The target here is the bacterial nucleoid-associated protein KF743_08220, one of the proteins associated with the packed chromosome.

Target sequence: MKLPKNFGGQSMSGMMAQAQQAMERAKNLDAELANERFDIDKNGVKCTFNGLGELQALKIDPKMVDPDDLEMLEDMIVAAIKDGFAKATETRDSKVQEIMPNVPGLDKLGL

The starting binder is a small helical protein of 73 residues.

Starting binder sequence: RRNRRRRRRRRRKYLKKFKEAIKELKEAAKNSDNEDEKEEIKKFMIVLVKFFHTLFGGDPSEAEELEKIVEEQ

In silico complex, binder last:
Amino acid sequence: MKLPKNFGGQSMSGMMAQAQQAMERAKNLDAELANERFDIDKNGVKCTFNGLGELQALKIDPKMVDPDDLEMLEDMIVAAIKDGFAKATETRDSKVQEIMPNVPGLDKLGL
Amino acid sequence: RRNRRRRRRRRRKYLKKFKEAIKELKEAAKNSDNEDEKEEIKKFMIVLVKFFHTLFGGDPSEAEELEKIVEEQ
């Protein structure tokens, strides 16, 4: 059985198989990201994140800390957390873009 | 902050594309004279909705929009 011409004449069974394969990849995406690690280093504040943007470790180099200016340290920690989330978000978006072209029908709609 | 806005724009773009795909599949099912073909198209639409939810399910209202389009007569 074939779909109408606006889907490129692909068989329904072939399109379903491709969609289910893409679904399996999508189901595993967050587990893959959870097992990835990366570091953000902001002036002696070193944060380790997983691919979901969850903070795994925080290490502060005491040589880079001014005890009379803890606000600077707090700002660097906030900046590092923001950068970690941004990088995790970019990574997930990139993997989504890898998955999306394999979904039948969507590439013909300009995805 | 900029990445959050870019992610929301990309998510909305994909939602629009999924809505368009669902609507074209519904039209194909409506124009089919084969009941087995209609059922297979319906199953495919359901897979697309679940796929969208799996990738973007942080906002259930978007998945609900797609489900409503699938369920409309």
């Amino acid at each position: 059985m074939k779909l109408p011409k606006n889907f490129g004449g692909q068989s329904m069974s072939g399109m379903m198989a491709q969609a289910q394969q893409a679904m399996e990849r999508a189901k595993n995406l967050d587990a893959e990201l959870a097992n990835e690690r990366f570091d953000i280093d902001k002036n002696g504040v070193k944060c380790t994140f997983n691919g979901l943007g969850e903070l795994q470790a925080l290490k502060i180099d005491p040589k880079m800390v001014d005890p009379d200016d803890l606000e600077m340290l707090e700002d660097m920690i906030v900046a590092a957390i923001k950068d970690g989330f941004a990088k995790a978000t970019e990574t997930r978006d990139s993997k989504v873009q890898e998955i999306m072209p394999n979904v039948p029908g969507l590439d013909k709609l300009g995805l | 902050r900029r990445n959050r806005r870019r992610r929301r724009r990309r998510r909305r773009k994909y939602l629009k594309k999924f809505k368009e795909a669902i609507k074209e599949l519904k039209e194909a099912a409506k124009n089919s004279d084969n009941e087995d073909e209609k059922e297979e198209i319906k199953k495919f639409m359901i897979v697309l909705v679940k796929f969208f939810h799996t990738l973007f399910g942080g906002d259930p209202s978007e998945a609900e929009e797609l489900e409503k389009i699938v369920e409309e007569q």

Here is how it sits. The binder's helices 1 and 2 lie against a surface built from several target helices and the loops beside them. The middle of helix 2 supplies much of the greasy contact: binder F44 rests among target M12, M15, M16, A19 and P104, while binder F51 reaches A22, M23, A26, I99, M100 and V103. Further along, binder L55 and F56 meet target V96. Helix 1 adds Y14 and F18 near target M100, L25 against target F7, and E24, which hydrogen-bonds to target N6. Its early stretch is crowded with arginines, and R7 lies against target T89. Helix 3 makes no contact with the target in the model.

Please read everything below as a structure model's reasonable guesswork: the poses and the effects on binding are all computed, and nothing has been measured at the bench.

Variant 1: positions 3 and 7

The edits are N to S at position 3 and R to Q at position 7, both early in helix 1. What they produce together, where the target is concerned, is predicted to be essentially unaltered binding, so the template stays as it is. In the template, binder N3 only grazes target A86 and E90, and S3 has no steady partner. Binder R7 lies against target T89, whereas Q7 makes just light contact with T89 and D93. Probably little is lost because little was held there to begin with.

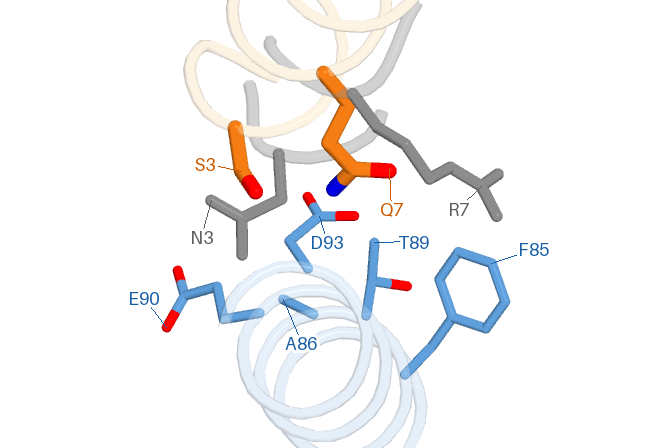
Close-up of N3S and R7Q, with the old side chains in gray, the new ones in orange and target residues F85, A86, T89, E90 and D93 in blue. In every panel, a dashed line is a polar contact in that particular model; the text follows the consensus of the predictions, so the two can differ.

Variant 2: positions 7 and 25

This one pairs R to Q at position 7 with L to I at position 25, further down helix 1. Binding outlook for the pair: likely neutral, and the template is kept. Q7 again has a looser hold on target T89 than R7 does. I25 stays against target F7, just as L25 does, which is plausible for two greasy side chains of the same size.

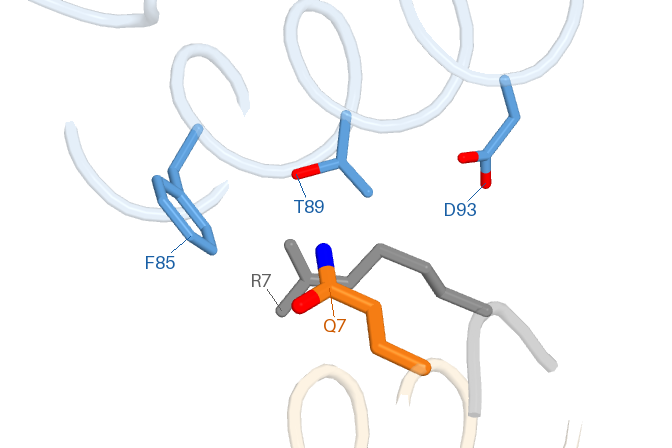
Close-up of R7Q, with target residues T89, D93 and F85 drawn.

Variant 3: position 51

The edit is F to L at position 51, in the middle of helix 2. If it is applied to the binder, predicted binding goes up, by a clear but not dramatic step, and this variant becomes the new template. Binder F51 spreads over target A22, M23, A26, I99, M100 and V103. L51 keeps A22, M23 and V103 and lets the others go. Fewer contacts don't explain a gain. A smaller greasy side chain may simply fit this spot better, but that is a guess.

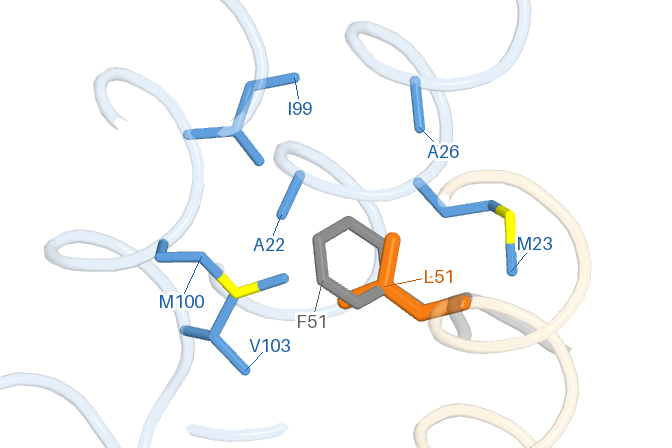
Close-up of F51L among target residues A22, M23, A26, I99, M100 and V103.

Variant 4: positions 21 and 51

Two edits go onto the L51 template: A to V at position 21 in helix 1, and L to P at position 51 in helix 2. For the binder in complex with the target, the double variant is predicted to be a severely affinity-reducing change, and it is dropped. The template has A21 brushing target F7 and L51 seated on A22, M23 and V103. With both edits in place, the model no longer settles on a trustworthy pose, so there are no new contacts to read. Proline is a poor fit inside a helix, which makes it the natural suspect, but this variant alone can't separate the two edits.

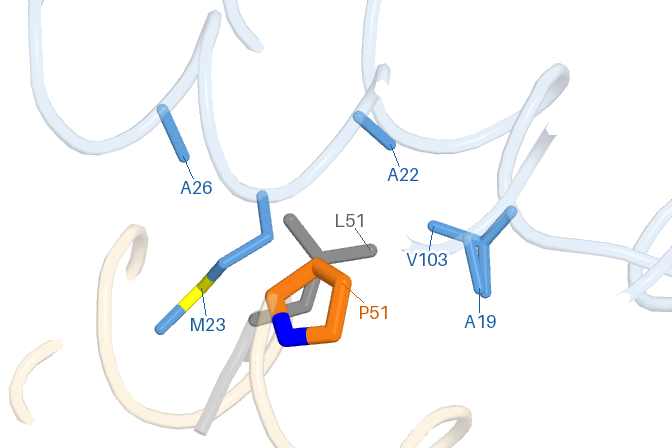
Close-up of L51P, with target residues A19, A22, M23, A26 and V103 drawn.

Variant 5: position 21

Now A to V at position 21 is tried alone. What it produces, where the target is concerned, is predicted to be unaltered binding, and the template is unchanged. Binder A21 only skims target F7, while V21 rests on F7, G105 and L106. The extra greasy contact brings no visible benefit here. The result also points to the proline as the main source of the previous variant's collapse.

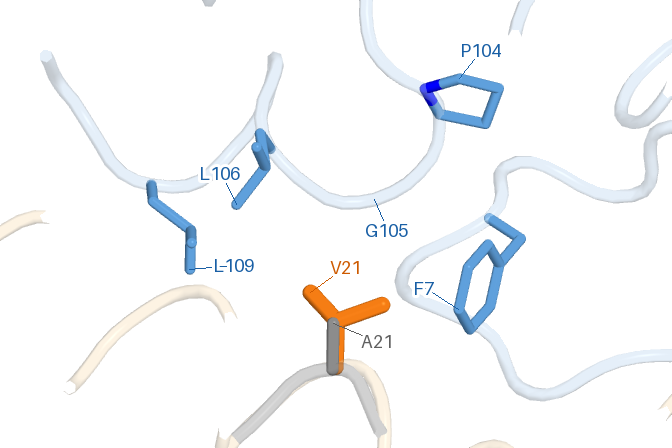
Close-up of A21V beside target residues F7, P104, G105, L106 and L109.

Variant 6: positions 7 and 50

The edits are R to Q at position 7 in helix 1 and K to S at position 50 in helix 2. Binding outlook: likely neutral, with the template carried on as before. Binder R7 leans on target T89 and D93, and Q7 keeps only a light touch on T89. Both K50 and S50 do no more than graze target M23. Elsewhere, binder K17 loses its contact with L109 and I41 loses M1, yet the prediction hardly moves. Position 50 looks peripheral, which would fit a change that costs little.

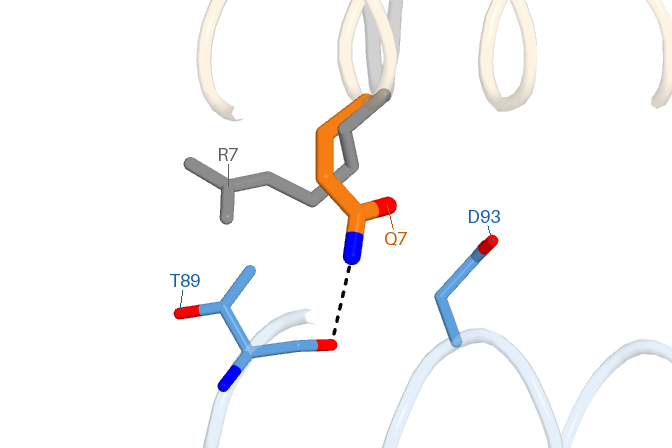
Close-up of R7Q with target residues T89 and D93.

Variant 7: position 3

The edit is N to Y at position 3, near the start of helix 1. If it is applied to the binder, predicted binding stays flat, and the template is not replaced. Binder N3 lightly touches target A86 and E90. Y3 turns to target F85 instead, a reasonable partner for an aromatic ring. One modest contact seems to have been swapped for another.

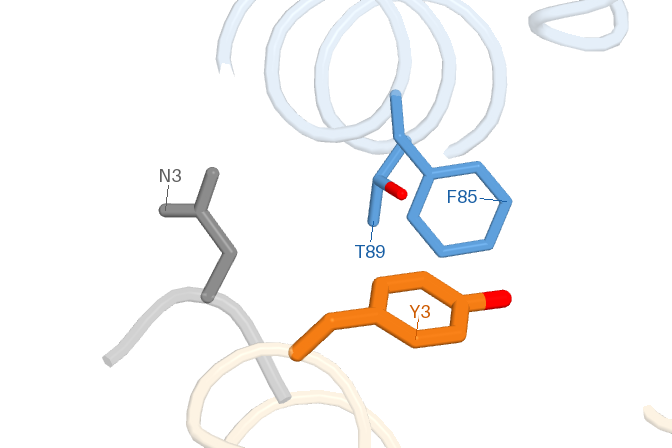
Close-up of N3Y, with the old binder laid onto the new pose and target residues F85 and T89 drawn.

Variant 8: position 56

Here F becomes D at position 56, toward the end of helix 2. For the binder in complex with the target, this is predicted to be an affinity-reducing change, so the template holds. Binder F56 sits on target V96 and M100, both greasy. D56 leaves them and only grazes target R92. Binder Y14 picks up V96, while R10 loses Q97. The likely reason is that a charged, smaller side chain can't replace an aromatic ring against greasy neighbors, and the opposite charge on R92 doesn't make up for it.

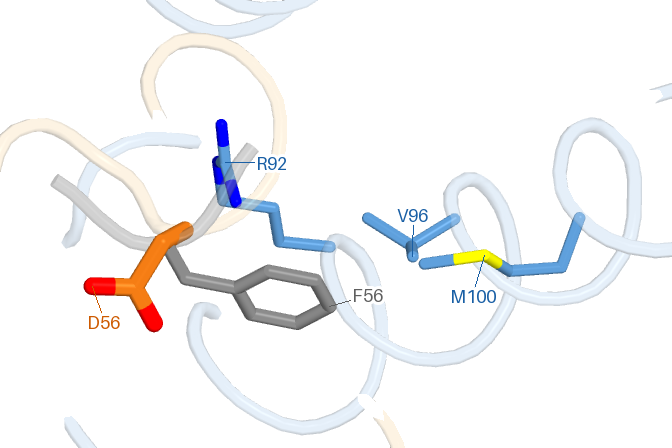
Close-up of F56D with target residues R92, V96 and M100.

Variant 9: position 6

The edit is R to H at position 6 in helix 1. What it produces, where the target is concerned, is predicted to be unaltered binding, and the template remains. Neither R6 nor H6 has a steady contact with the target. A position that isn't engaged would be expected to tolerate a swap like this.

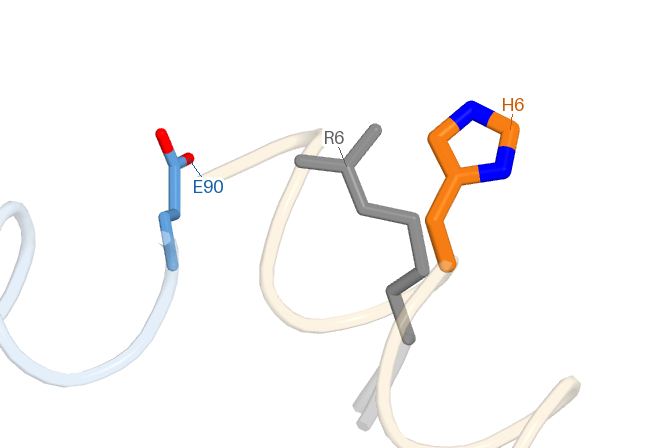
Close-up of R6H, with target residue E90 drawn.

Variant 10: position 55

This variant changes L to F at position 55 in helix 2. Binding outlook: likely negative, and the template is kept. Binder L55 lies on target A26, I99 and M100, and its backbone hydrogen-bonds to target R92. F55 keeps all of that and adds V96. The contacts therefore don't explain the drop. The larger ring may be a tighter squeeze, but nothing in the pose confirms it.

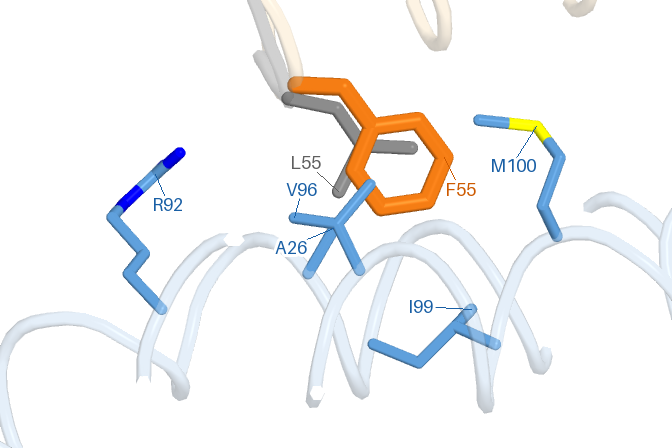
Close-up of L55F with target residues A26, R92, V96, I99 and M100.

Variant 11: position 7

R to Q at position 7 now stands alone. If it is applied to the binder, predicted binding stays flat, and the template doesn't change. Binder R7 rests on target T89 and D93, and Q7 only brushes T89. Binder R10 gains contact with D93. That may offset part of the loss, since arginine and aspartate carry opposite charges.

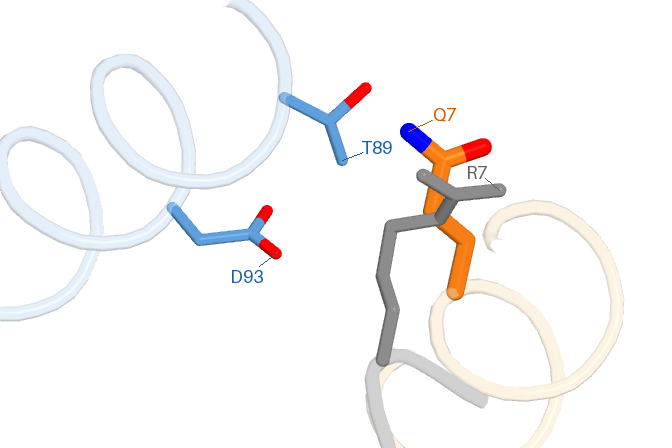
Close-up of R7Q on its own, with target residues T89 and D93.

Variant 12: position 24

The edit is E to D at position 24, in helix 1. For the binder in complex with the target, it is predicted to be an affinity-neutral change, and the template stays. Binder E24 touches target P4 and N6 and hydrogen-bonds to N6. The shorter D24 still rests on P4 and keeps the hydrogen bond. With the same charge and the same polar link, a flat result makes sense.

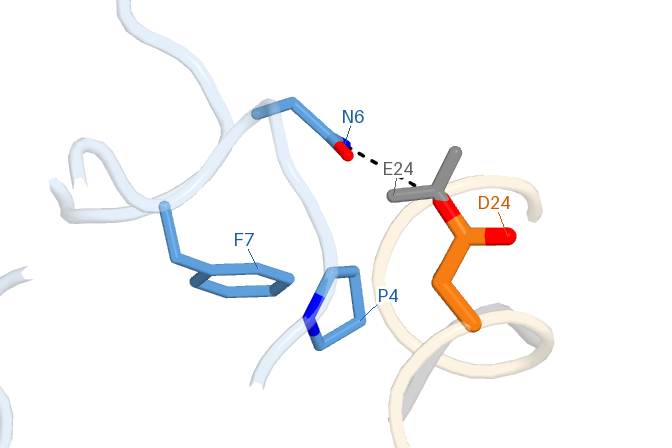
Close-up of E24D near target residues P4, N6 and F7.

Variant 13: position 18

Here F becomes L at position 18 in helix 1. What it produces, where the target is concerned, is predicted to be tighter binding, a clear gain, and this variant becomes the template alongside the earlier L51. Binder F18 sits on target M100 and L106, while L18 only skims L106. Binder K17 trades L109 for G105, and L55 loses M100. On contacts alone this should not be an improvement, so the cause stays open.

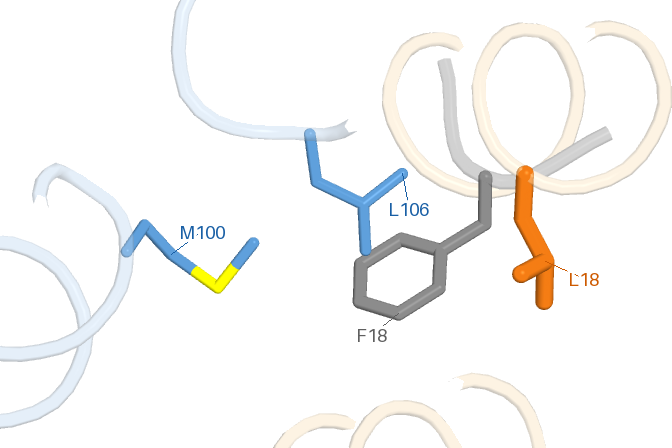
Close-up of F18L with target residues M100 and L106.

Variant 14: position 48

The edit is L to M at position 48 in helix 2. Binding outlook: likely negative, and the template is retained. Binder L48 lightly touches target V103 and P104, and M48 takes a firmer place on V103. Binder Y14 gains L111, but K13 loses L109 and K17 loses G105. The local contact improves while the prediction falls, so the contacts give no clean explanation.

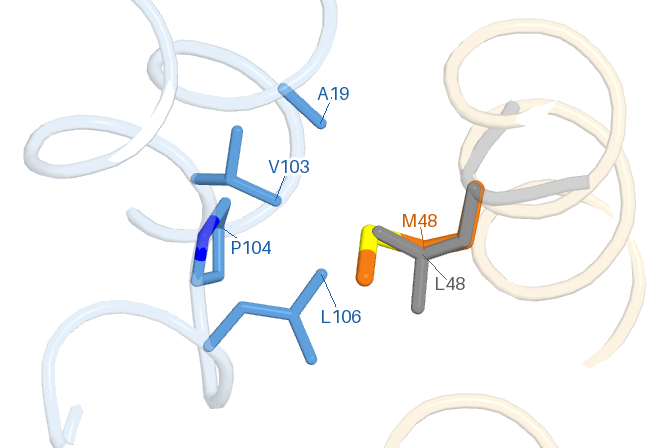
Close-up of L48M with target residues A19, V103, P104 and L106.

Variant 15: position 44

This one swaps F for M at position 44 in helix 2. If it is applied to the binder, predicted binding goes down, and the template survives. Binder F44 touches target F7, M12, M15, M16, A19 and P104. M44 holds on to the three methionines but loses F7, A19 and P104. Binder K13 and K17 also lose loop contacts. Methionine is greasy but lacks the aromatic ring, which probably matters in this pocket.

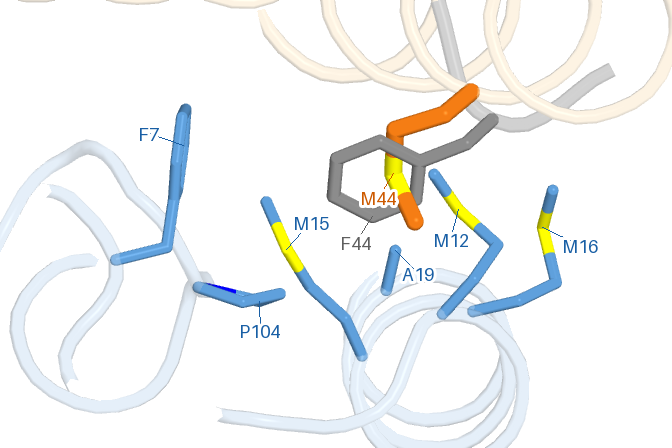
Close-up of F44M among target residues F7, M12, M15, M16, A19 and P104.

Variant 16: position 51

L goes to I at position 51 in helix 2. For the binder in complex with the target, this is predicted to be an affinity-neutral change, so L51 stays in the template. Binder L51 rests on target A22, M23 and V103, and I51 on A19, M23 and V103. Binder K50 also gains M23. Two greasy side chains of equal size appear to serve about equally well.

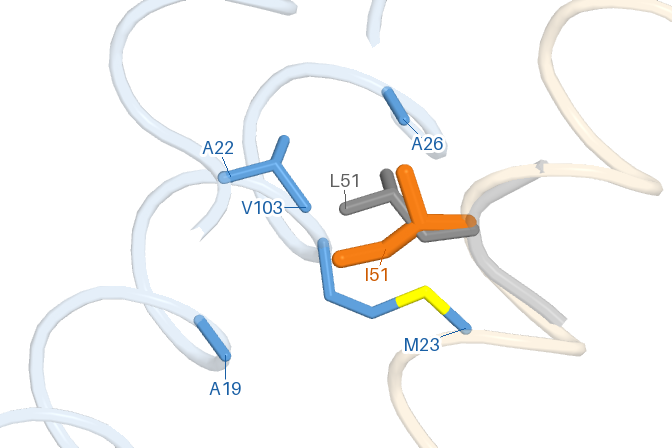
Close-up of L51I with target residues A19, A22, M23, A26 and V103.

Variant 17: position 3

The edit is N to T at position 3 in helix 1. What it produces, where the target is concerned, is predicted to be unaltered binding, and the template is kept. In the current template, binder N3 hydrogen-bonds to target E90, and T3 merely brushes it. Binder K17 also loses G105. Losing that hydrogen bond has no visible cost, so it is probably a minor contributor.

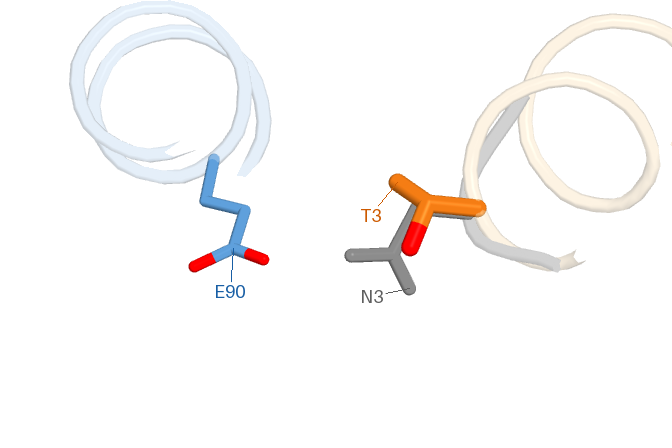
Close-up of N3T beside target residue E90.

Variant 18: positions 21 and 67

Two edits come together: A to V at position 21 in helix 1 and E to L at position 67 in helix 3. Binding outlook for the pair: likely positive, a clear step up, and both edits enter the template. Binder A21 only grazes target F7 and G105, and V21 settles against both. Neither E67 nor L67 has a steady target contact. Binder K17 loses G105 and E24 loses some contact with N6. V21 alone was neutral on an earlier template, and L67 has not been tested alone, so the credit can't be divided.

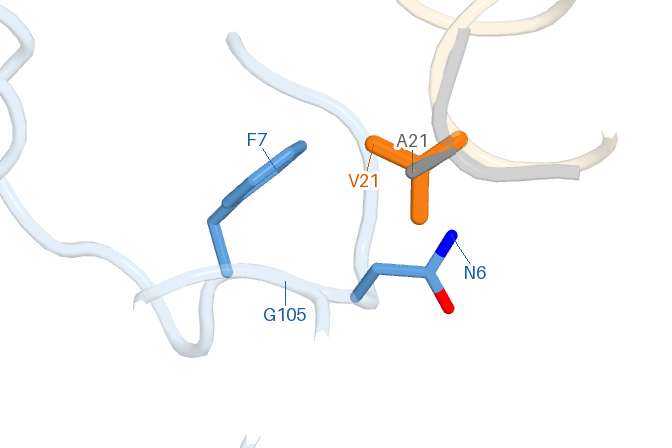
Close-up of A21V with target residues N6, F7 and G105.

Variant 19: position 14

The edit is Y to D at position 14 in helix 1. If it is applied to the binder, predicted binding goes down, and the template is not replaced. Binder Y14 rests on target M100, L106 and L109, while D14 keeps only L109. Binder L48, L51 and F52 pick up loop contacts, but N3 loses its hydrogen bond to E90, R7 loses D93, and R10 loses its salt bridge with D93. A small charged side chain is probably a poor stand-in for a large aromatic one beside greasy residues.

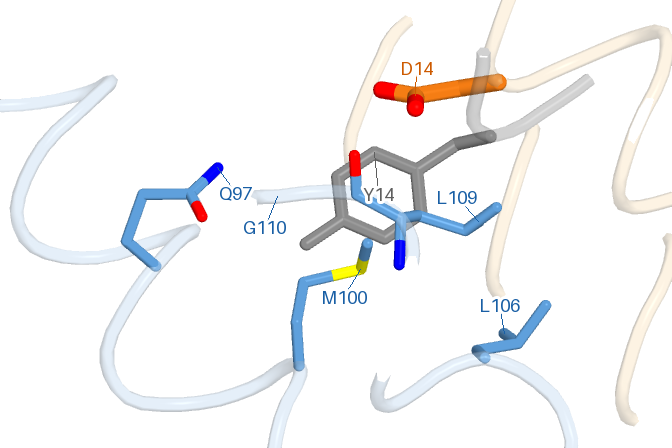
Close-up of Y14D with target residues Q97, M100, L106, L109 and G110.

Where it ends up

The best design overall is the template from variant 18, which carries L51, L18, V21 and L67. It is predicted to bind far better than the starting design, and its modelled interface is confident.

Final binder sequence: RRNRRRRRRRRRKYLKKLKEVIKELKEAAKNSDNEDEKEEIKKFMIVLVKLFHTLFGGDPSEAEELLKIVEEQ

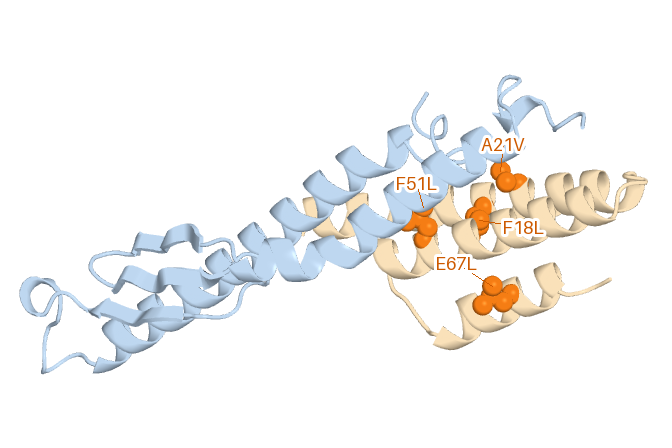
The whole final complex, with the target in pale blue, the binder in pale orange and the side chains that differ from the start as orange spheres.

What this target wants from a binder

The predictions favor a greasy strip along helix 2, backed by helix 1. At position 44, keep the aromatic ring of F over target M12, M15, M16, A19 and P104, since M is predicted to be weaker. At position 51, a mid-sized greasy side chain does best: L beats F, and I matches L. Keep L at 55 and 48, where F and M respectively are predicted to cost binding for reasons the contacts don't show.

Aromatic side chains suit positions 56 and 14, near target V96, M100 and the L106 to L109 loop. D is predicted to hurt at both, so avoid acids there. At 18, L is preferred to F, though the reason is unclear. V at 21 is at least tolerated, and it is part of a helpful pair with L67, whose own share is unknown.

The polar rim is more forgiving. Position 24 accepts E or D, both of which keep the link to target N6. Position 7 accepts R or Q, and position 3 tolerates every change tried, so neither looks like the place to hunt for big gains. Above all, avoid proline at 51: the only variant carrying it leaves the model without a pose it can trust, and its partner edit is predicted to be harmless alone.